The target is a DUF3592 domain-containing protein from Enterobacteriaceae, possibly just one domain of it: MALISWIMLKLSWLIPLAGLSFAGYVAFLTHKSNKRDANIKENGVDVEATIMEVVPDKYQRVNNKIVSVVTVKYICSGQTITSKRGIRVYVTDKDKIQMGELLRIRVNPDRPADFYYLDHENC

The starting binder is a 118-residue nanobody: EVQLVESGGGLVQPGGSLRLSCAASGYTEGIDIMGWYRQAPGKGREFVAAINDDGTTNYADSVKGRFTISRDNSKNTVYLQMNSLRAEDTAVYYCAALVFSGNGTKYWGQGTQVTVSS

The two are predicted to dock like this:
């Protein structure tokens, strides 16, 4: 009786502990993403990248903006890098976000696949 | 270093079809993307369609479902099959090739006129 009650009491904590672990994991991912963008802003190298593919997000129609995932190709430190990141643009700027067009990006020299768009909103 | 030669333009009735061709010559190993743009009188140059070196395609919304871009890698030639042509498709069509190995240099053909009129 005492051992079973003790075990059941310990098991009743599993739900709150799982919730806290998930919240901690989400907070860690958010912090990592914010630190990435801040580091690129201070230490980044500006390059021109070629759009290799545009994949629109069909659910984004608010405020005359569209969201797409853009795959870009660029050279950083003599290496050819292909990387992708979300971009949010006004519908009126859609023509600037097409395969074969150029984008100005800033690249992290320590992790050249990490970049952000200079002239457009990053997602 | 890249020369582009377009062909296949002409006069066609609404609902008709045309097939444009663009042959690339010179330094063709550096071409990553080939595509088509068009310019109607009094308007800016407009993206139509493009195809990259792995065969992925992108189309302008105005032509999606009617136009098909394709590529013959053995001949460095890109094609634009234009079906269900409309009066608003009337324009000079330009072939473009993008060479990545520099600052993303884009080369242009001379243009071919497409006129859709009854």
């Amino acid at each position: 009786m005492a051992l079973i009650s003790w075990i059941m009491l310990k098991l009743s904590w599993l739900i709150p502990l799982a919730g806290l672990s998930f919240a901690g994991y989400v907070a860690f991912l958010t912090h990592k993403s914010n630190k990435r963008d801040a580091n690129i802003k201070e230490n980044g190298v500006d390059v021109e990248a070629t759009i290799m593919e545009v994949v629109p997000d069909k659910y984004q129609r608010v405020n005359n903006k569209i969201v797409s995932v853009v795959t870009v190709k660029y050279i950083c430190s003599g290496q050819t890098i292909t990387s992708k990141r979300g971009i949010r643009v006004y519908v009126t700027d859609k023509d600037k976000i097409q395969m074969g067009e150029l984008l100005r990006i800033r690249v992290n020299p320590d992790r050249p696949a990490d970049f952000y768009y200079l002239d457009h909103e990053n997602c | 270093e890249v020369q582009l030669v377009e062909s296949g333009g002409g006069l066609v009735q609404p609902g008709g079809s045309l097939r444009l061709s663009c042959a690339a010559s010179g330094y063709t190993e550096g071409i990553d993307i080939m595509g088509w743009y068009r310019q109607a009188p009094g308007k800016g140059r407009e993206f139509v369609a493009a195809i990259n070196d792995d065969g992925t395609t992108n189309y302008a919304d105005s032509v999606k479902g009617r136009f098909t871009i394709s590529r013959d890698n053995s001949k460095n030639t890109v094609y634009l099959q234009m079906n269900s042509l409309r009066a608003e498709d009337t324009a000079v069509y330009y072939c473009a090739a993008l060479v990545f190995s520099g600052n993303g240099t884009k080369y242009w053909g001379q243009g071919t006129q497409v006129t859709v009129s009854s």

The site spans the target's strand residues Glu48 to Val54, Lys73 to Ile75, Thr80 and Gly100 to Leu102, its loop residues Ile97 to Met99, and Lys94 in a helix. Numbering is sequential along each chain and follows no antibody scheme. All structures and binding effects here are computed predictions and may be mistaken. Each step mutates the binder's parent sequence, the best design so far, and is compared with it.

Problem: Is the N52L variant a stronger binder?

Solution: No, it is predicted to be far weaker. The binder's Asn52, in CDR2, hydrogen-bonds to the backbone of target Met52 and packs against target Met99. Leucine cannot make that bond, which may be why the variant finds no reliable pose.

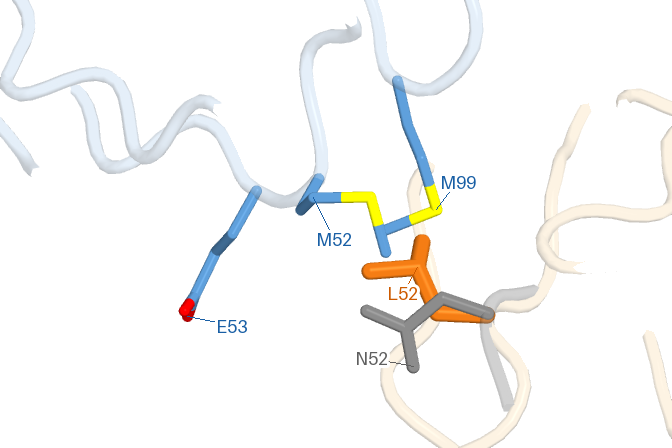
N52L is overlaid on the parent's pose near target Met52, Glu53 and Met99, with the old side chain gray, the new one orange and target residues blue. Throughout, dashed lines are the polar contacts of just the one model drawn; the discussion ignores those that don't recur across predictions.

Problem: Would the L98V variant outcompete the parent sequence for the target?

Solution: Yes, it is predicted to. In CDR3, binder Leu98 touches target Thr50 and Gly100, while valine touches only Gly100. Binder Asn58 also gains a hydrogen bond to the backbone of target Val54. Perhaps the shorter side chain lets the binder settle more comfortably. L98V is carried forward.

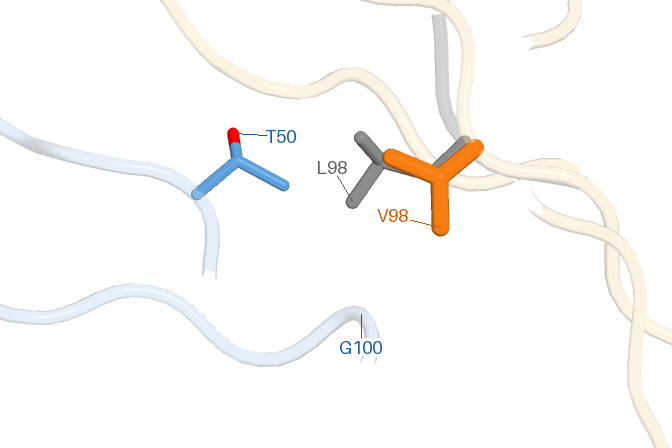
L98V is shown with target Thr50 and Gly100.

Problem: What happens to binding when the binder carries A50L/I51V?

Solution: Predicted binding deteriorates sharply. In CDR2, binder Ala50 rests against target Met99, which binder Ile51 only grazes. The variant has no dependable pose. Leucine may crowd the methionine, but the two mutations cannot be judged separately.

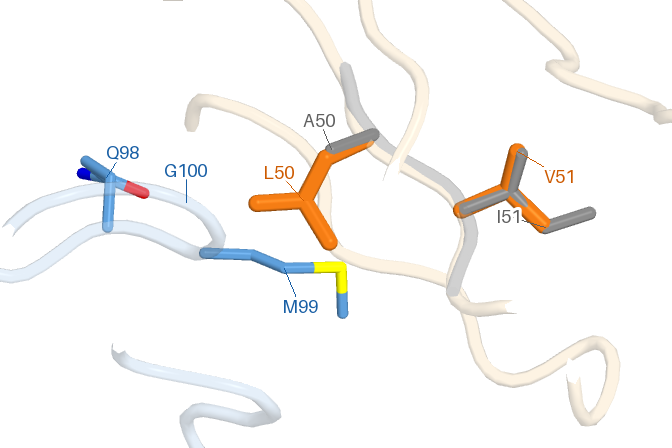
A50L/I51V is overlaid on the parent's pose near target Gln98, Met99 and Gly100.

Problem: Is the I33T/N58F variant a stronger binder?

Solution: No, it is modelled as much weaker, with no convincing pose. Binder Ile33, in CDR1, covers target Met52, Met99 and Gly100, and threonine offers less nonpolar surface. In CDR2, phenylalanine cannot replace the hydrogen bond from binder Asn58 to target Val54. Either change could be responsible.

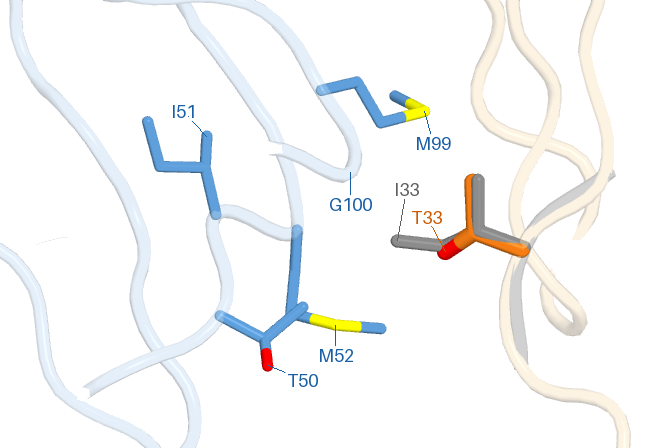
I33T is overlaid on the parent's pose near target Met52, Met99 and Gly100.

Problem: Would the N52F/G102R variant outcompete the parent sequence?

Solution: No, it is expected to lose badly, and its pose is uncertain. Phenylalanine removes binder Asn52's bond to the target backbone. Arginine adds bulk and charge in CDR3, where binder Gly102 only brushes target Glu48 and Ile75. The lost bond is a plausible cause, as with N52L.

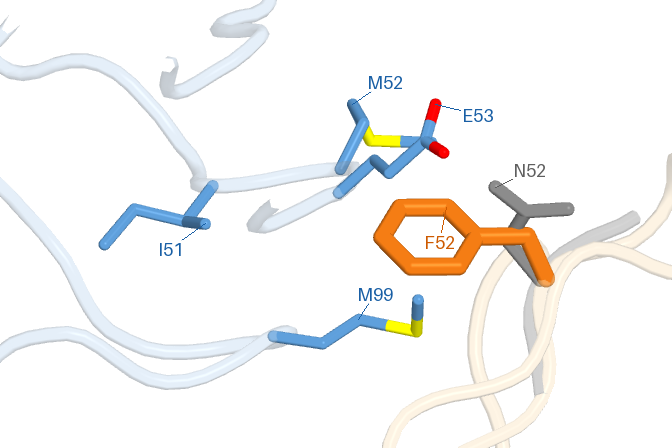
N52F is overlaid on the parent's pose near target Met52, Glu53 and Met99.

Problem: What happens to binding when the binder carries N58L/F100D?

Solution: Predicted binding deteriorates. Binder Leu58 touches target Val54, Gln98 and Met99 but lacks asparagine's hydrogen bond. In CDR3, binder Phe100 lies against target Lys73, Tyr74, Ile75 and Thr80, whereas aspartate holds no lasting contact. That patch probably suits a nonpolar side chain, and new contacts from binder Ser101 to target Thr50 apparently fail to compensate.

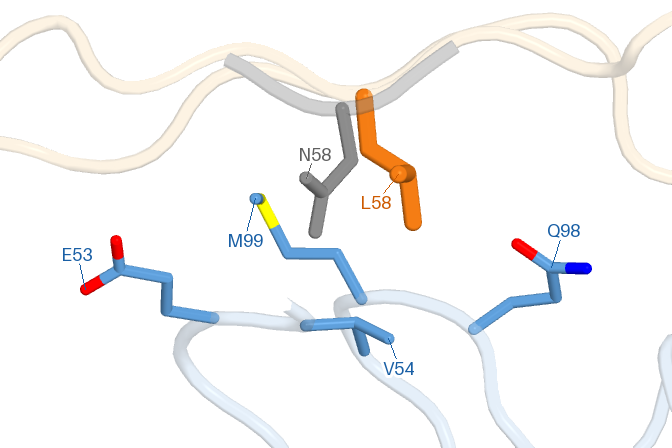
N58L is shown with target Val54, Gln98 and Met99.

Problem: Is the T56V variant a stronger binder?

Solution: No, it is predicted to bind about as well. Binder Thr56, in CDR2, touches target Glu53 and Met99, and the similarly shaped valine keeps only Glu53. The hydroxyl seems dispensable. The parent sequence stays.

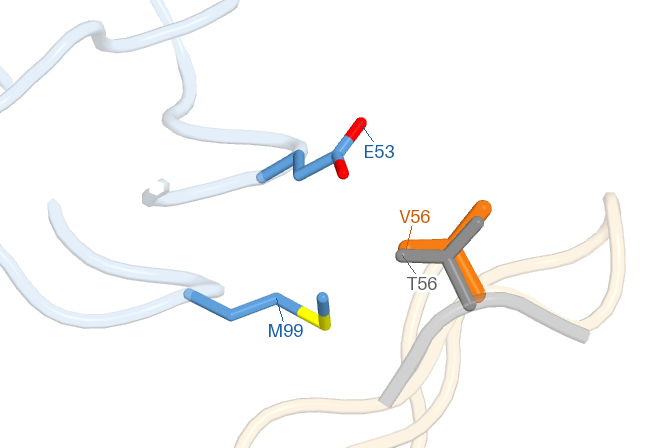
T56V is shown with target Glu53 and Met99.

Problem: Would the I33A variant outcompete the parent sequence?

Solution: No, it is predicted to lose by a wide margin. Alanine keeps none of binder Ile33's steady contacts with target Met52, Met99 and Gly100. Binder Asp32 and Asp53 gain contacts with target Lys73, but these seem a poor substitute for covering the methionines.

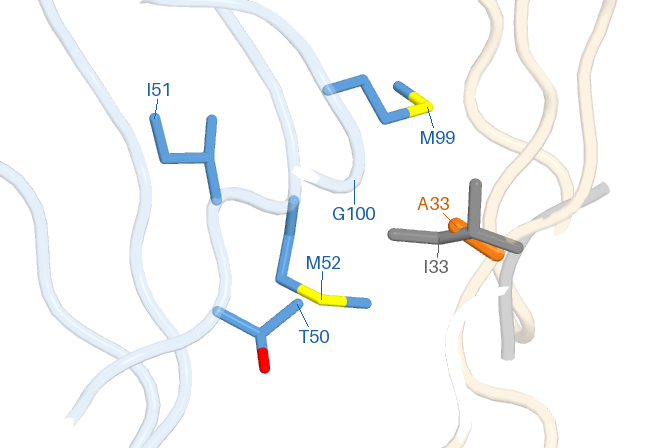
I33A is shown with target Met52, Met99 and Gly100.

Problem: What happens to binding when the binder carries I51Y?

Solution: Computed binding deteriorates severely, and no trustworthy pose emerges. Binder Ile51 hardly reaches target Met99, so contacts do not explain this. The position usually faces into a nanobody's core, where tyrosine might distort CDR2.

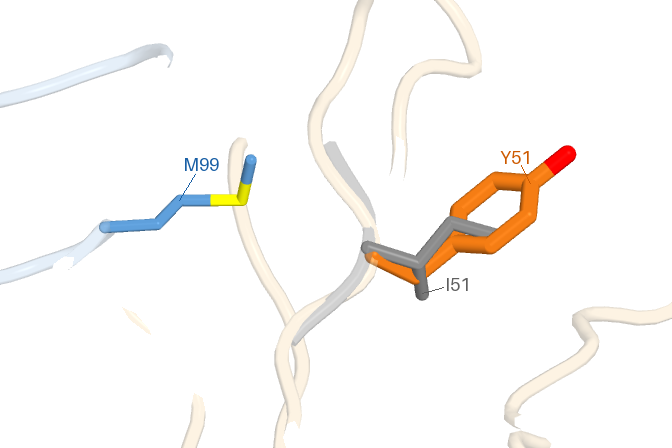
I51Y is overlaid on the parent's pose near target Met99.

Problem: Is the T56S variant a stronger binder?

Solution: No, its predicted binding is about the same. The smaller serine only skims target Glu53 and Met99, and binder Asn58 shifts its hydrogen bond from the backbone of target Val54 to that of Met99. Binder position 56 looks tolerant. The parent sequence is unchanged.

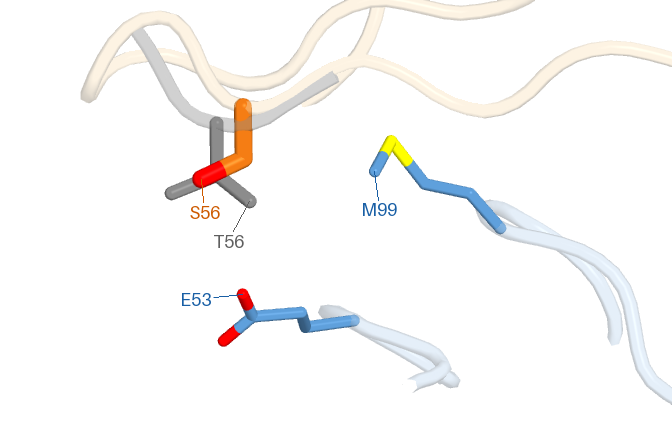
T56S is shown with target Glu53 and Met99.

Problem: Would the I33L variant outcompete the parent sequence?

Solution: No, it is expected to lose. Leucine touches the same target residues as isoleucine, Met52, Met99 and Gly100, so the contacts give no reason. Isoleucine's branching may simply fit better.

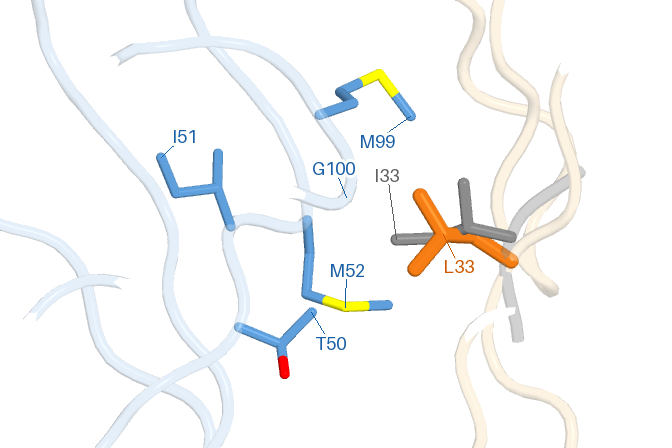
I33L is shown with target Met52, Met99 and Gly100.

Problem: What happens to binding when the binder carries N52F/N103R?

Solution: Predicted binding falls steeply, with no settled pose. Binder Asn103, in CDR3, only grazes target Leu102, and arginine's own effect there is unknown. Replacing binder Asn52 again removes the bond to the backbone of target Met52, a loss common to every variant at that position.

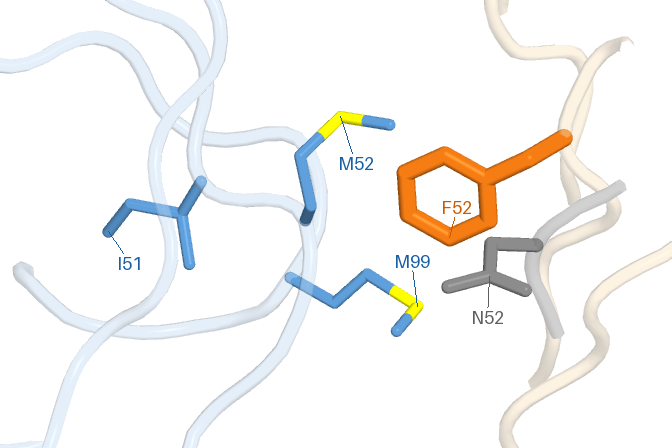
N52F is overlaid on the parent's pose near target Ile51, Met52 and Met99.

Problem: Is the T56I/N58E variant a stronger binder?

Solution: Yes, it is predicted to be stronger. Binder Ile56 keeps the contact with target Glu53 but not Met99. Binder Glu58 gives up asparagine's bond to target Val54, packs against target Gln98 and Met99, and hydrogen-bonds to the Met99 backbone. Its longer polar side chain may suit this loop, though neither mutation is tested alone. Both are carried forward.

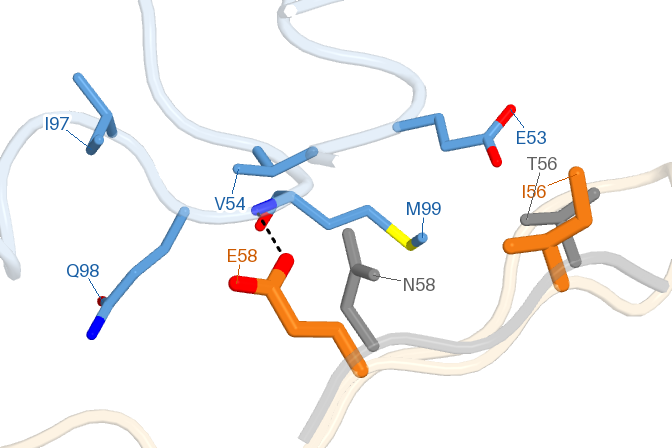
T56I/N58E is shown with target Glu53, Val54, Gln98 and Met99.

Problem: Would the D32L/I33L variant outcompete the parent sequence?

Solution: Plausibly not, as the predictions are evenly matched. In CDR1, binder Leu32 trades aspartate's salt bridge with target Lys73 for packing against target Thr50, Met52 and Lys73, and binder Asp53 takes over the bridge. Binder Leu33 loses target Met52, and binder Phe100 loses target Thr80, while binder Asn103 and Gly104 gain hydrogen bonds to target Glu48 and Thr50, respectively. Gains and losses may cancel. The parent sequence stays.

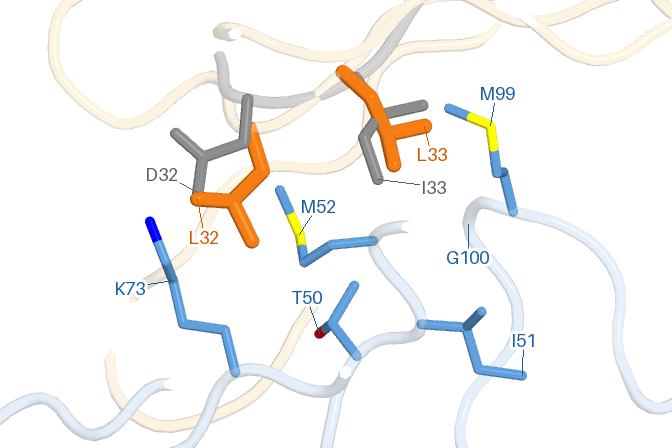
D32L/I33L is shown with target Thr50, Met52, Lys73 and Met99.

Problem: What happens to binding when the binder carries A50M/F100W?

Solution: Modelled binding deteriorates greatly. Binder Met50 still touches target Met99, and binder Trp100 keeps all of phenylalanine's partners, so contacts do not account for it. Both side chains are larger, and either could strain the fit.

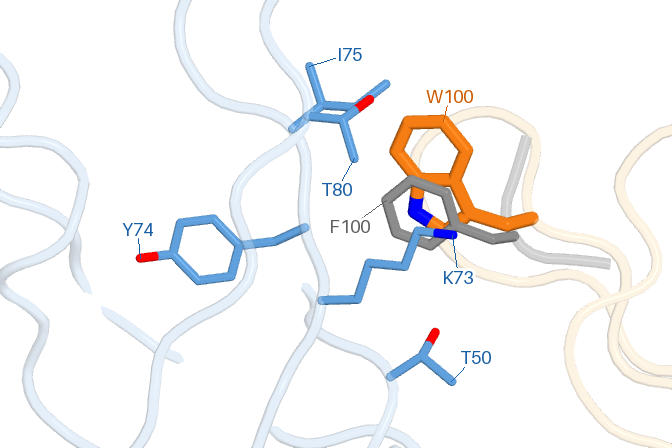
F100W is shown with target Lys73, Tyr74, Ile75 and Thr80.

Problem: Is the F100L/G104I variant a stronger binder?

Solution: Yes, stronger binding is predicted. Binder Leu100 loses target Thr80 but keeps target Lys73, Tyr74 and Ile75. Also in CDR3, binder Gly104 only brushes target Thr50 and Leu102, whereas isoleucine packs against target Glu48, Ala49 and Leu102. Binder Asp53 gains a salt bridge to target Lys73, binder Val98 reaches target Thr50, and binder Lys106 bonds to the backbone of target Gly100. The added nonpolar surface may help, but the credit belongs to the pair, and both are kept.

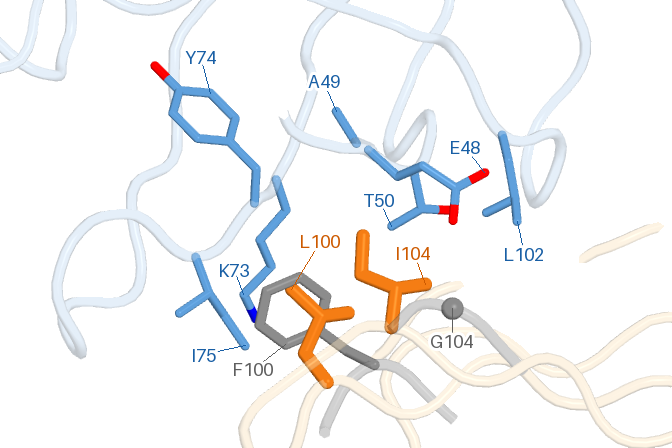
F100L/G104I is shown with target Glu48, Ala49, Lys73, Tyr74, Ile75 and Leu102.

The best design carries T56I/N58E/L98V/F100L/G104I and is predicted to bind far better than the start, with a confidently modelled interface: EVQLVESGGGLVQPGGSLRLSCAASGYTEGIDIMGWYRQAPGKGREFVAAINDDGITEYADSVKGRFTISRDNSKNTVYLQMNSLRAEDTAVYYCAAVVLSGNITKYWGQGTQVTVSS

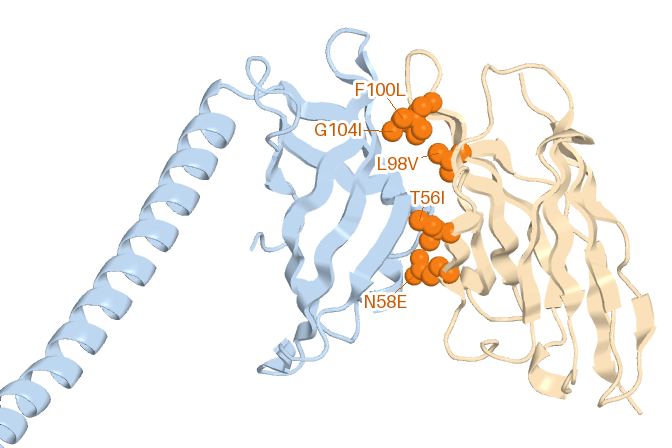
The final complex is shown with the target pale blue, the binder pale orange and the mutated side chains as orange spheres.

The predictions favor a close fit around the target's Met52 and Met99. On the binder, that means isoleucine at 33, a small alanine at 50, asparagine at 52 to bond with the target backbone, and Glu58, paired with Ile56, against the target's loop. In CDR3 they favor medium-sized nonpolar side chains: Val98 over target Thr50 and Gly100, Leu100 on target Lys73 to Ile75, and Ile104 on target Glu48, Ala49 and Leu102.

Around these, binder Asp32 and Asp53 pair with target Lys73, and binder Lys106 with target Glu101. The framework adds Tyr37, Phe47 and Asp61 against target Glu101, Gln98 and Lys94, respectively, though none of the three is varied. The predictions argue against shrinking binder Ile33, making position 52 nonpolar or putting tyrosine at 51. Less certainly, since these appear only in pairs, they disfavor bulk at 50 and aspartate or tryptophan at 100.